The starting design was an antibody Fv that lay across several strands and an adjoining loop of a bacterial glyoxalase.

Target sequence: MEKPHGKFVWNELNTRDVEGAKSFLSAALGWTFEAAPMPGFTYWIIKRGDERIGGIFDLNSDEGCKGVPEHWLTYIAVDDVDARLKVALSVGAKEGRPPQDIPGVGRMAVLQQPGGATIAWLTPKPI

Starting design: VH: QITLKESGPTLVKPTQTLTLTCTFSGFKLRGRYTYVSWIRQPPGKALEWLALIFGSGSTENNPSLKSRLTVTKDTSKNQVVLTMTNMDPVDTATYYCARGNYNFSFGYWGQGTLVTVSS VL: DIQMTQSPSSLSTSVGDRVTITCRASQGINNSVAWYQQKPGKAPKLLIYEASKLQSGVASRFSGSGSGTDFTFTISSLQPEDVATYFCQQTLTSLATFGQGTKLEIK

The two are predicted to dock like this:
Amino acid sequence: MEKPHGKFVWNELNTRDVEGAKSFLSAALGWTFEAAPMPGFTYWIIKRGDERIGGIFDLNSDEGCKGVPEHWLTYIAVDDVDARLKVALSVGAKEGRPPQDIPGVGRMAVLQQPGGATIAWLTPKPI
Amino acid sequence: QITLKESGPTLVKPTQTLTLTCTFSGFKLRGRYTYVSWIRQPPGKALEWLALIFGSGSTENNPSLKSRLTVTKDTSKNQVVLTMTNMDPVDTATYYCARGNYNFSFGYWGQGTLVTVSS
Amino acid sequence: DIQMTQSPSSLSTSVGDRVTITCRASQGINNSVAWYQQKPGKAPKLLIYEASKLQSGVASRFSGSGSGTDFTFTISSLQPEDVATYFCQQTLTSLATFGQGTKLEIK
Repeated sequence: MEKPHGKFVWNELNTRDVEGAKSFLSAALGWTFEAAPMPGFTYWIIKRGDERIGGIFDLNSDEGCKGVPEHWLTYIAVDDVDARLKVALSVGAKEGRPPQDIPGVGRMAVLQQPGGATIAWLTPKPI
Repeated sequence: QITLKESGPTLVKPTQTLTLTCTFSGFKLRGRYTYVSWIRQPPGKALEWLALIFGSGSTENNPSLKSRLTVTKDTSKNQVVLTMTNMDPVDTATYYCARGNYNFSFGYWGQGTLVTVSS
Repeated sequence: DIQMTQSPSSLSTSVGDRVTITCRASQGINNSVAWYQQKPGKAPKLLIYEASKLQSGVASRFSGSGSGTDFTFTISSLQPEDVATYFCQQTLTSLATFGQGTKLEIK
């Protein structure tokens, strides 16, 4: 079984206009969208044919995101989110979202690189 | 309108366990970035962060106190509960709950409750 | 374990004066600083976040600057209602640490 550490594994659009984004991506790229209901909002899975290739997160669903600009968030798989975040902080990263378990997905954290780019780290849940 | 309010005992004896409740309105404790922290301030002294809980239920405790602190939530009641064991007179402080966000600043605070620890 | 060292510990000045308060972090924290005002018997009020961004509803005479380890909070023209204690917070991580505070008084 291949261990995905160090690989880009997901891309997620963080937007305040979910319907406009879906319309644009559909028209521009032919992408389609599968609803994944969550407590208090809908997460949209981006599909290319039958392949799930990314997601759309509604920034309006979380009061704590007020003021966050729209962006694409890249997820990189890591062996241990907690340990890798600690290392990242020691070399100049800023914590954006401390490690948390996401049911059915794995453990993730969000951080800002020293140059300002936001990334997510993910340790996928074993089957 | 977002509000938070601390409730619980104002006088506790040494060695007892303190239980404080933060009741909030105007938001739900859910999502990736919204969290509630407990923060205390001894009279005339600096603020000290105690613990936090995110909408996911994930918690963090101040490492210097972590074995003494437990934070839980009741999402249906819009409540967060702090439990702090083995209270000592040095724990006398005003205790606040506050809402944090993606940038880790606290835009909304409760009024605070003074807890005195004395025999 | 990021310590925030604030100076001065107290300051007495006149209405209309420019007020400057500084905060130094024990390590580089980029722009990850918030500033608060606290009046006696009241909860803290957030004024500035991310070193220089003004919180909604906060008067424009308040400002902040700095990056790395050295941060400055400024009141451009002191008003009578600004009598309070002011303090900084590191916001690099969710494990907040606070400065000791600066008590501001009017002569």

Numbering runs sequentially along each chain; antibody residues are marked heavy or light, and unmarked residues belong to the target. Heavy CDR1 and CDR3 held the loop around D62 and G64, heavy CDR2 met P98 and Q100, and the light chain lay along K94 and E95. All structures and effects described here came from computational assessment of the interface, not from experiment. Each design was made from, and compared with, the best so far, called the template.

The first design combined heavy Y102L/F104I with light L92F. Heavy Y102 had covered the G64 loop and bonded to its backbone, heavy F104 had rested on E95, G96 and P98, and light L92 had touched K94 and paired with the E95 backbone. The modelled interaction got weaker. Heavy L102 kept only V68 and heavy I104 only E95, while light F92 reached L89 and A93 but lost its backbone bond. Reduced packing and lost backbone pairing probably both contributed.

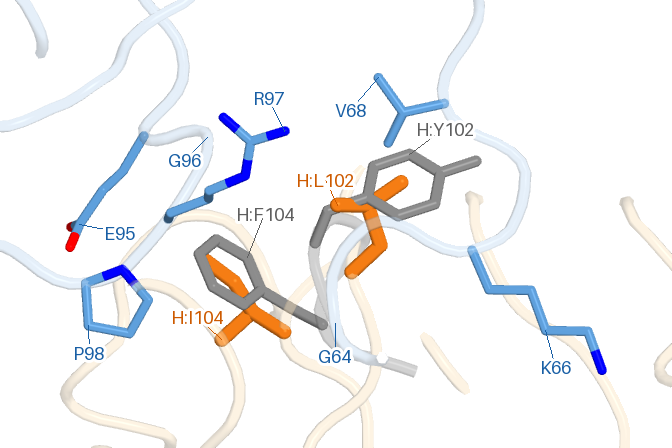
Heavy Y102L/F104I near target G64, V68, E95 and P98, with old side chains gray, new ones orange and target residues blue. The close-ups each come from a single predicted structure, whose polar contacts are dashed; the discussion ignores those that don't recur across predictions.

Heavy R32W/T34H/Y102D changed the same tyrosine and two CDR1 residues. Heavy R32 had formed a salt bridge with E12 and lain against F57 and R97, and heavy T34 had hydrogen-bonded to D62 and G64. A far weaker modelled interaction resulted, with no reliable placement of the antibody. Bulky rings may have disrupted the polar network, although no edit was tested alone.

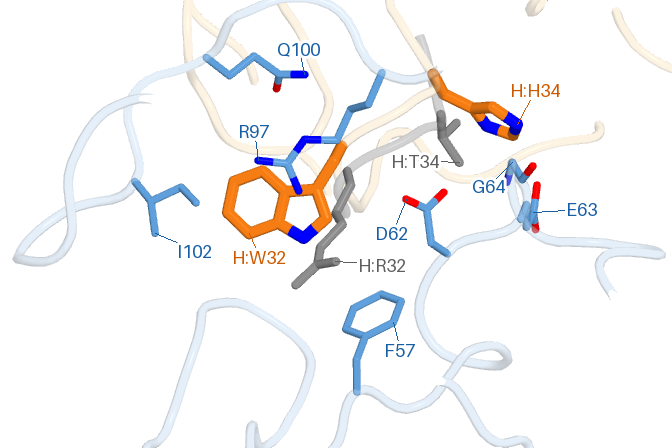
Heavy R32W/T34H beside target F57, D62, G64 and R97.

In heavy S56E/Y102I/F104Y, a serine that had hydrogen-bonded to Q100 was replaced along with the rings over the G64 loop and E95. The modelled interaction got stronger, and this design became the template. Heavy E56 kept the Q100 bond and added a salt bridge to R97. Heavy I102 preserved the G64 backbone bond and V68 contact, while heavy Y104 added hydrogen bonds to E95 and the R97 backbone. The gain plausibly came from adding polar partners while still holding the loop.

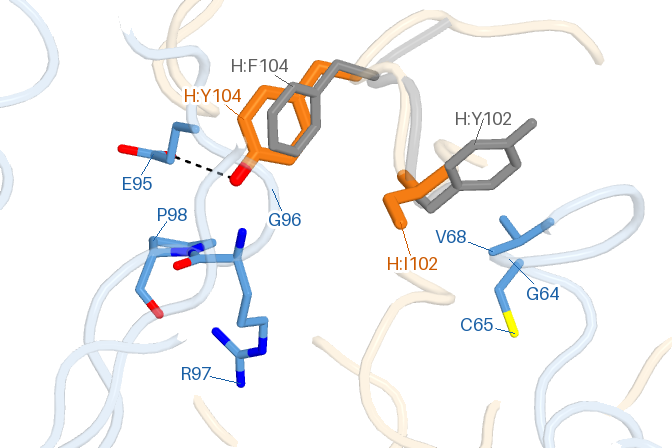
Heavy Y102I/F104Y with target G64, V68, E95 and R97.

Heavy F54G/Y104G with light N30G removed three side chains. Heavy F54 had leaned on R97 and P98, heavy Y104 had spanned E95 to P98, and light N30 had bonded to the backbone of G92 and A93. The modelled interaction became much weaker, and no dependable pose emerged. Glycine likely left gaps and made the loops more flexible.

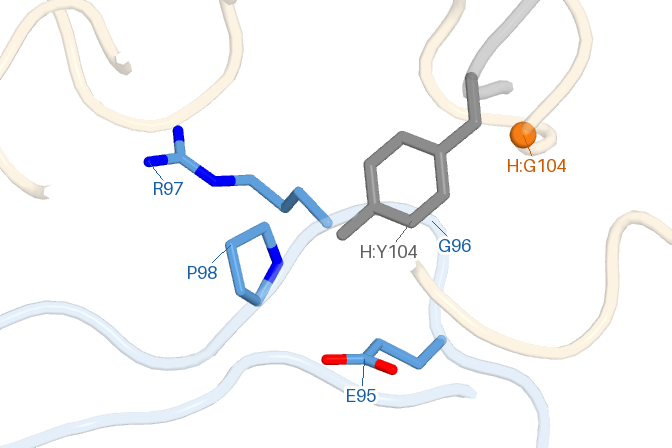
Heavy Y104G opposite target E95, G96, R97 and P98.

The next design paired heavy N103Q with light N30H/L92Y. Heavy N103 had grazed K94, light N30 had bonded to G92 and A93, and light L92 had rested against L89 and K94. The modelled interaction was essentially unchanged, so the template stayed. Heavy Q103 found no steady partner, light H30 still bonded to G92, and light Y92 traded packing for a hydrogen bond to the L89 backbone. These exchanges apparently balanced out.

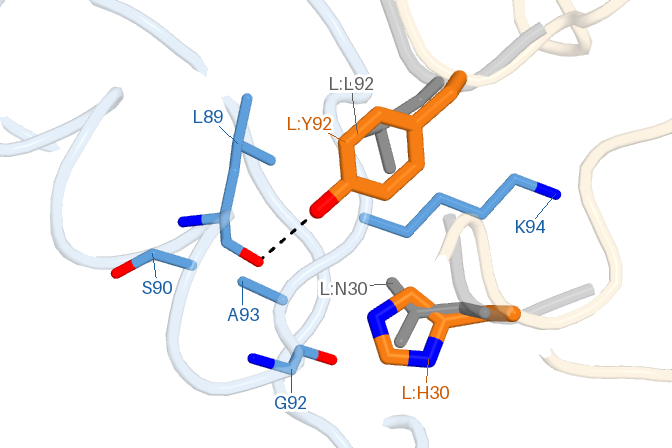
Light N30H/L92Y near target L89, G92, A93 and K94.

Heavy R30G/N101M came with light T91R. Heavy R30 had touched G40 and bonded to the S61 backbone, heavy N101 had lain against G64, and light T91 had brushed K94. This time the modelled interaction weakened sharply. None of the new residues made more than a faint contact, and both the heavy I102 bond to G64 and a salt bridge from light E50 to K94 disappeared. A looser hold on the loop, and added positive charge near K94, may have been responsible.

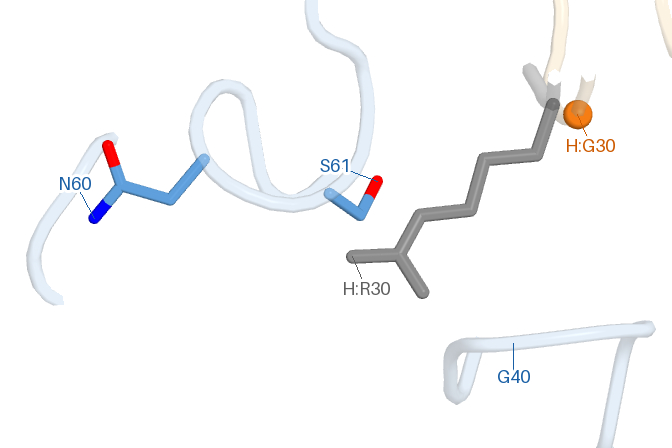
Heavy R30G beside target G40, N60 and S61.

Heavy R32D/I102N/Y104H replaced the arginine paired with E12, the isoleucine on V68 and the tyrosine bonded to E95. The modelled interaction got far weaker, leaving the pose uncertain. Aspartate would be expected to repel E12, and both designs lacking heavy R32 had fared badly, though each carried other edits.

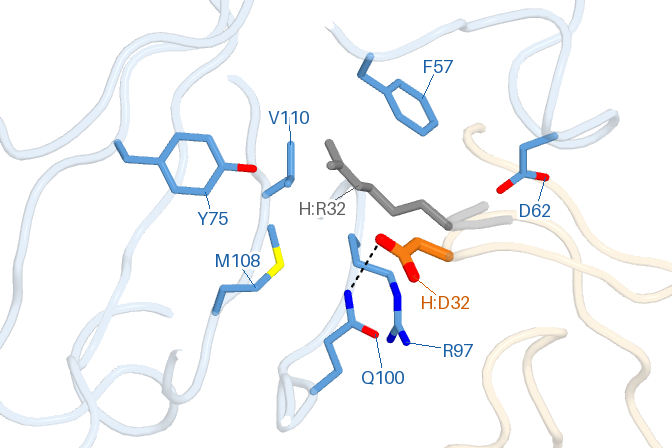
Heavy R32D among target F57, D62, Y75 and R97.

Heavy F27L/E60D altered two residues at the rim, the first having skimmed E63 and the second P98 and P99. The result was a weaker modelled interaction. Both replacements remained marginal, yet heavy R32 lost its packing against R97, heavy N101 left G64, and heavy I102 lost its backbone bond. The local contacts did not explain this; the antibody's loops may have shifted.

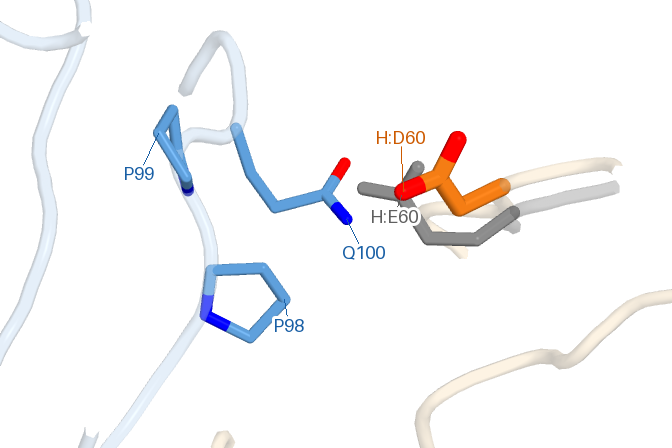
Heavy E60D near target P98, P99 and Q100.

Light L92Y/T93S/S94G rewrote part of CDR3, where the leucine had covered L89 and K94, the threonine had lightly touched L89 and E95, and the serine backbone had bonded to E95. The modelled interaction was much weaker, and the antibody could not be placed with confidence. Because light L92Y had been tolerated in another combination, suspicion fell on the other two edits, which may have loosened the backbone facing E95.

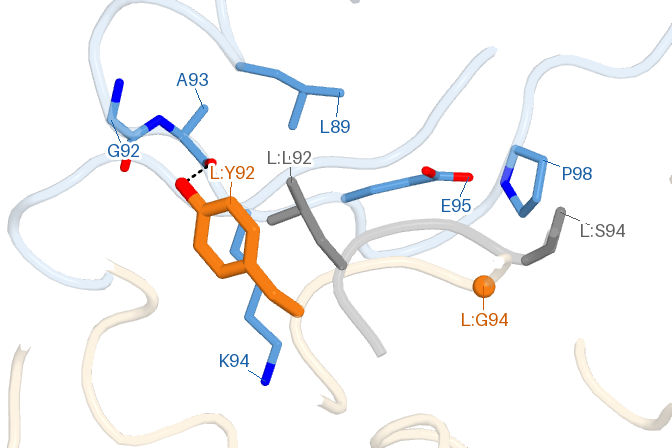
Light L92Y/S94G alongside target L89, K94 and E95.

Heavy F54H/E56S exchanged the ring on R97 and P98 and the glutamate bonded to R97 and Q100. It weakened the modelled interaction greatly and gave no trustworthy pose. Serine could not form the salt bridge, but it had served in the starting design, so the smaller, more polar histidine probably shared the blame.

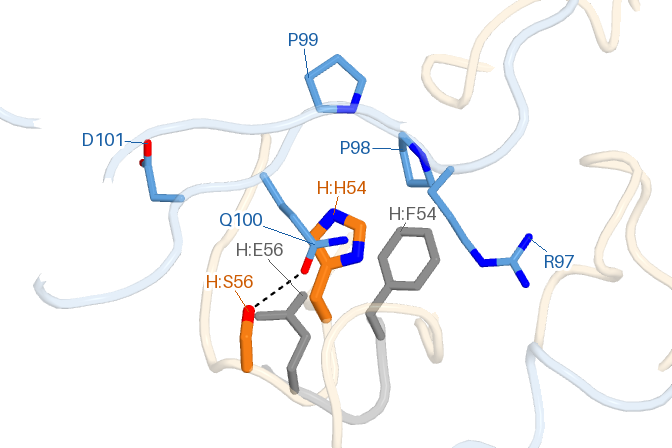
Heavy F54H/E56S facing target R97, P98 and Q100.

Heavy E56Y/I102V/Y104V changed the residues bonded to R97, G64 and E95, respectively. The modelled interaction came out weaker. Heavy Y56 found a hydrophobic patch of target M38, F41, I102 and P103, but the salt bridge was gone and both valines made only glancing contacts. The new packing seemingly could not repay those losses.

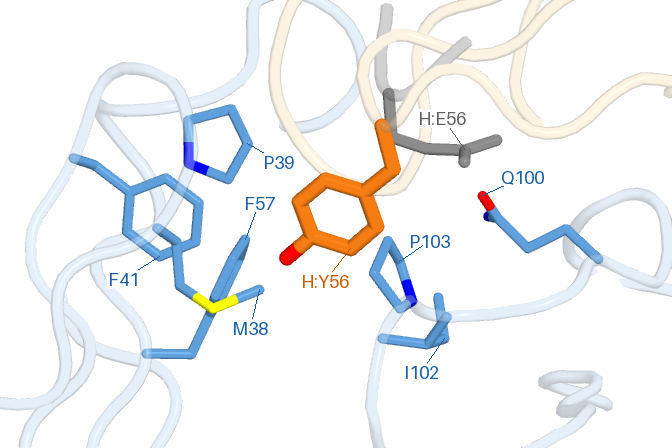
Heavy E56Y with target M38, F41, I102 and P103.

Heavy V36I was combined with light N30L. The valine had made no steady target contact, whereas the asparagine had bonded to the backbone of G92 and A93. The modelled interaction grew stronger, and both edits entered the template. Heavy I36 still had no steady contact and light L30 only brushed G92 to K94, so direct contacts did not explain the gain. Elsewhere, heavy I102 settled against G64 and light S94 added a hydrogen bond to E95, suggesting an indirect adjustment of the fit.

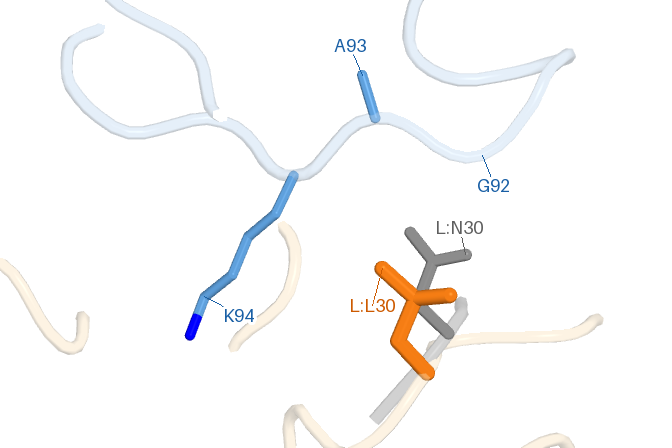
Light N30L beside target G92, A93 and K94.

Heavy F54Q with light S94V replaced the ring over R97 and P98 and the serine bonded to E95. The modelled interaction got far weaker, with no convincing pose. Valine lacked the hydroxyl to offer E95. Glycine, histidine and glutamine at heavy 54 had now all accompanied large losses, suggesting a need for the hydrophobic ring, although it was never changed alone.

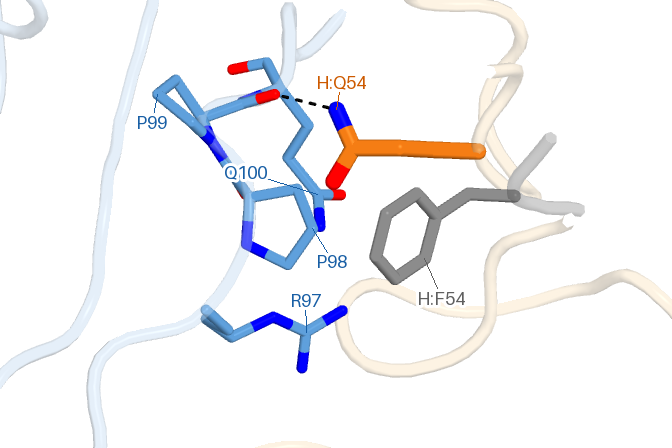
Heavy F54Q next to target R97, P98 and Q100.

Heavy E60R/Y104N was joined by light Q55E. Heavy E60 had grazed P98, heavy Y104 had lain on E95 and G96 and bonded to E95 and R97, and light Q55 had lacked a steady partner. A stronger modelled interaction made this the new template. Heavy R60 formed a salt bridge with E95 and rested on P98, heavy N104 bonded to the E95 backbone, and light E55 remained out of steady contact. Heavy Y33 also gained V110, heavy R99 gained E63 and light T93 gained L89, although heavy I102 lost its packing on G64. Charge pairing with E95 was a plausible cause, but was not isolated.

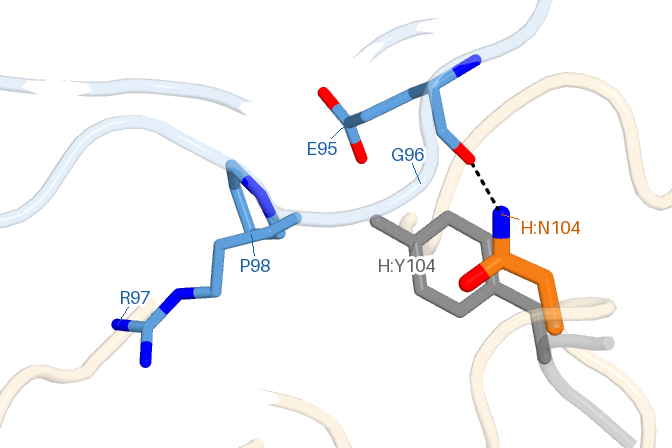
Heavy Y104N near target E95, G96, R97 and P98.

That design was the best overall. It carried heavy V36I/S56E/E60R/Y102I/F104N and light N30L/Q55E, with a confidently predicted interface and a modelled interaction far stronger than at the start.

Final design: VH: QITLKESGPTLVKPTQTLTLTCTFSGFKLRGRYTYISWIRQPPGKALEWLALIFGEGSTRNNPSLKSRLTVTKDTSKNQVVLTMTNMDPVDTATYYCARGNINNSFGYWGQGTLVTVSS VL: DIQMTQSPSSLSTSVGDRVTITCRASQGILNSVAWYQQKPGKAPKLLIYEASKLESGVASRFSGSGSGTDFTFTISSLQPEDVATYFCQQTLTSLATFGQGTKLEIK

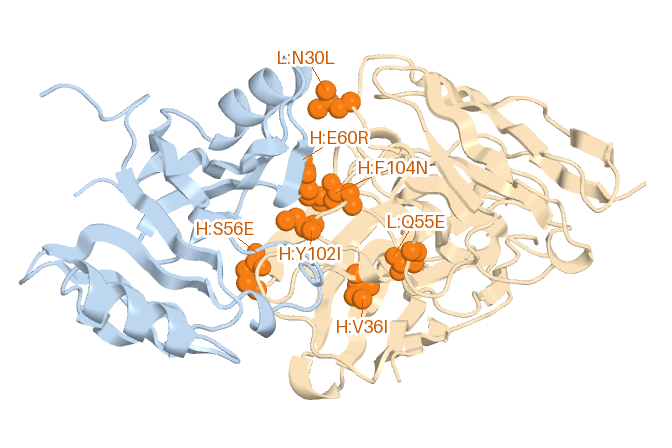
The whole final complex, with the target pale blue, the antibody pale orange and side chains that differ from the start as orange spheres.

The predictions favored a binder that met this target's exposed charges with opposite ones: heavy R32 for E12, heavy E56 for R97, heavy R60 for E95, heavy R99 for E63 and light E50 for K94. They also favored hydrogen bonds along the backbone, with heavy 32 to 34 and heavy 102 holding D62 and G64, and light L92 and S94 holding E95. Heavy 54 was best left as phenylalanine over R97 and P98, heavy 102 suited isoleucine against V68, and heavy 104 suited a hydrogen-bonding side chain, tyrosine or asparagine. Since edits always came in groups, these preferences remained inferences. The changes to avoid were replacing heavy R32 or F54, cutting contact residues down to glycine, and anything that broke the backbone bond between heavy 102 and target G64.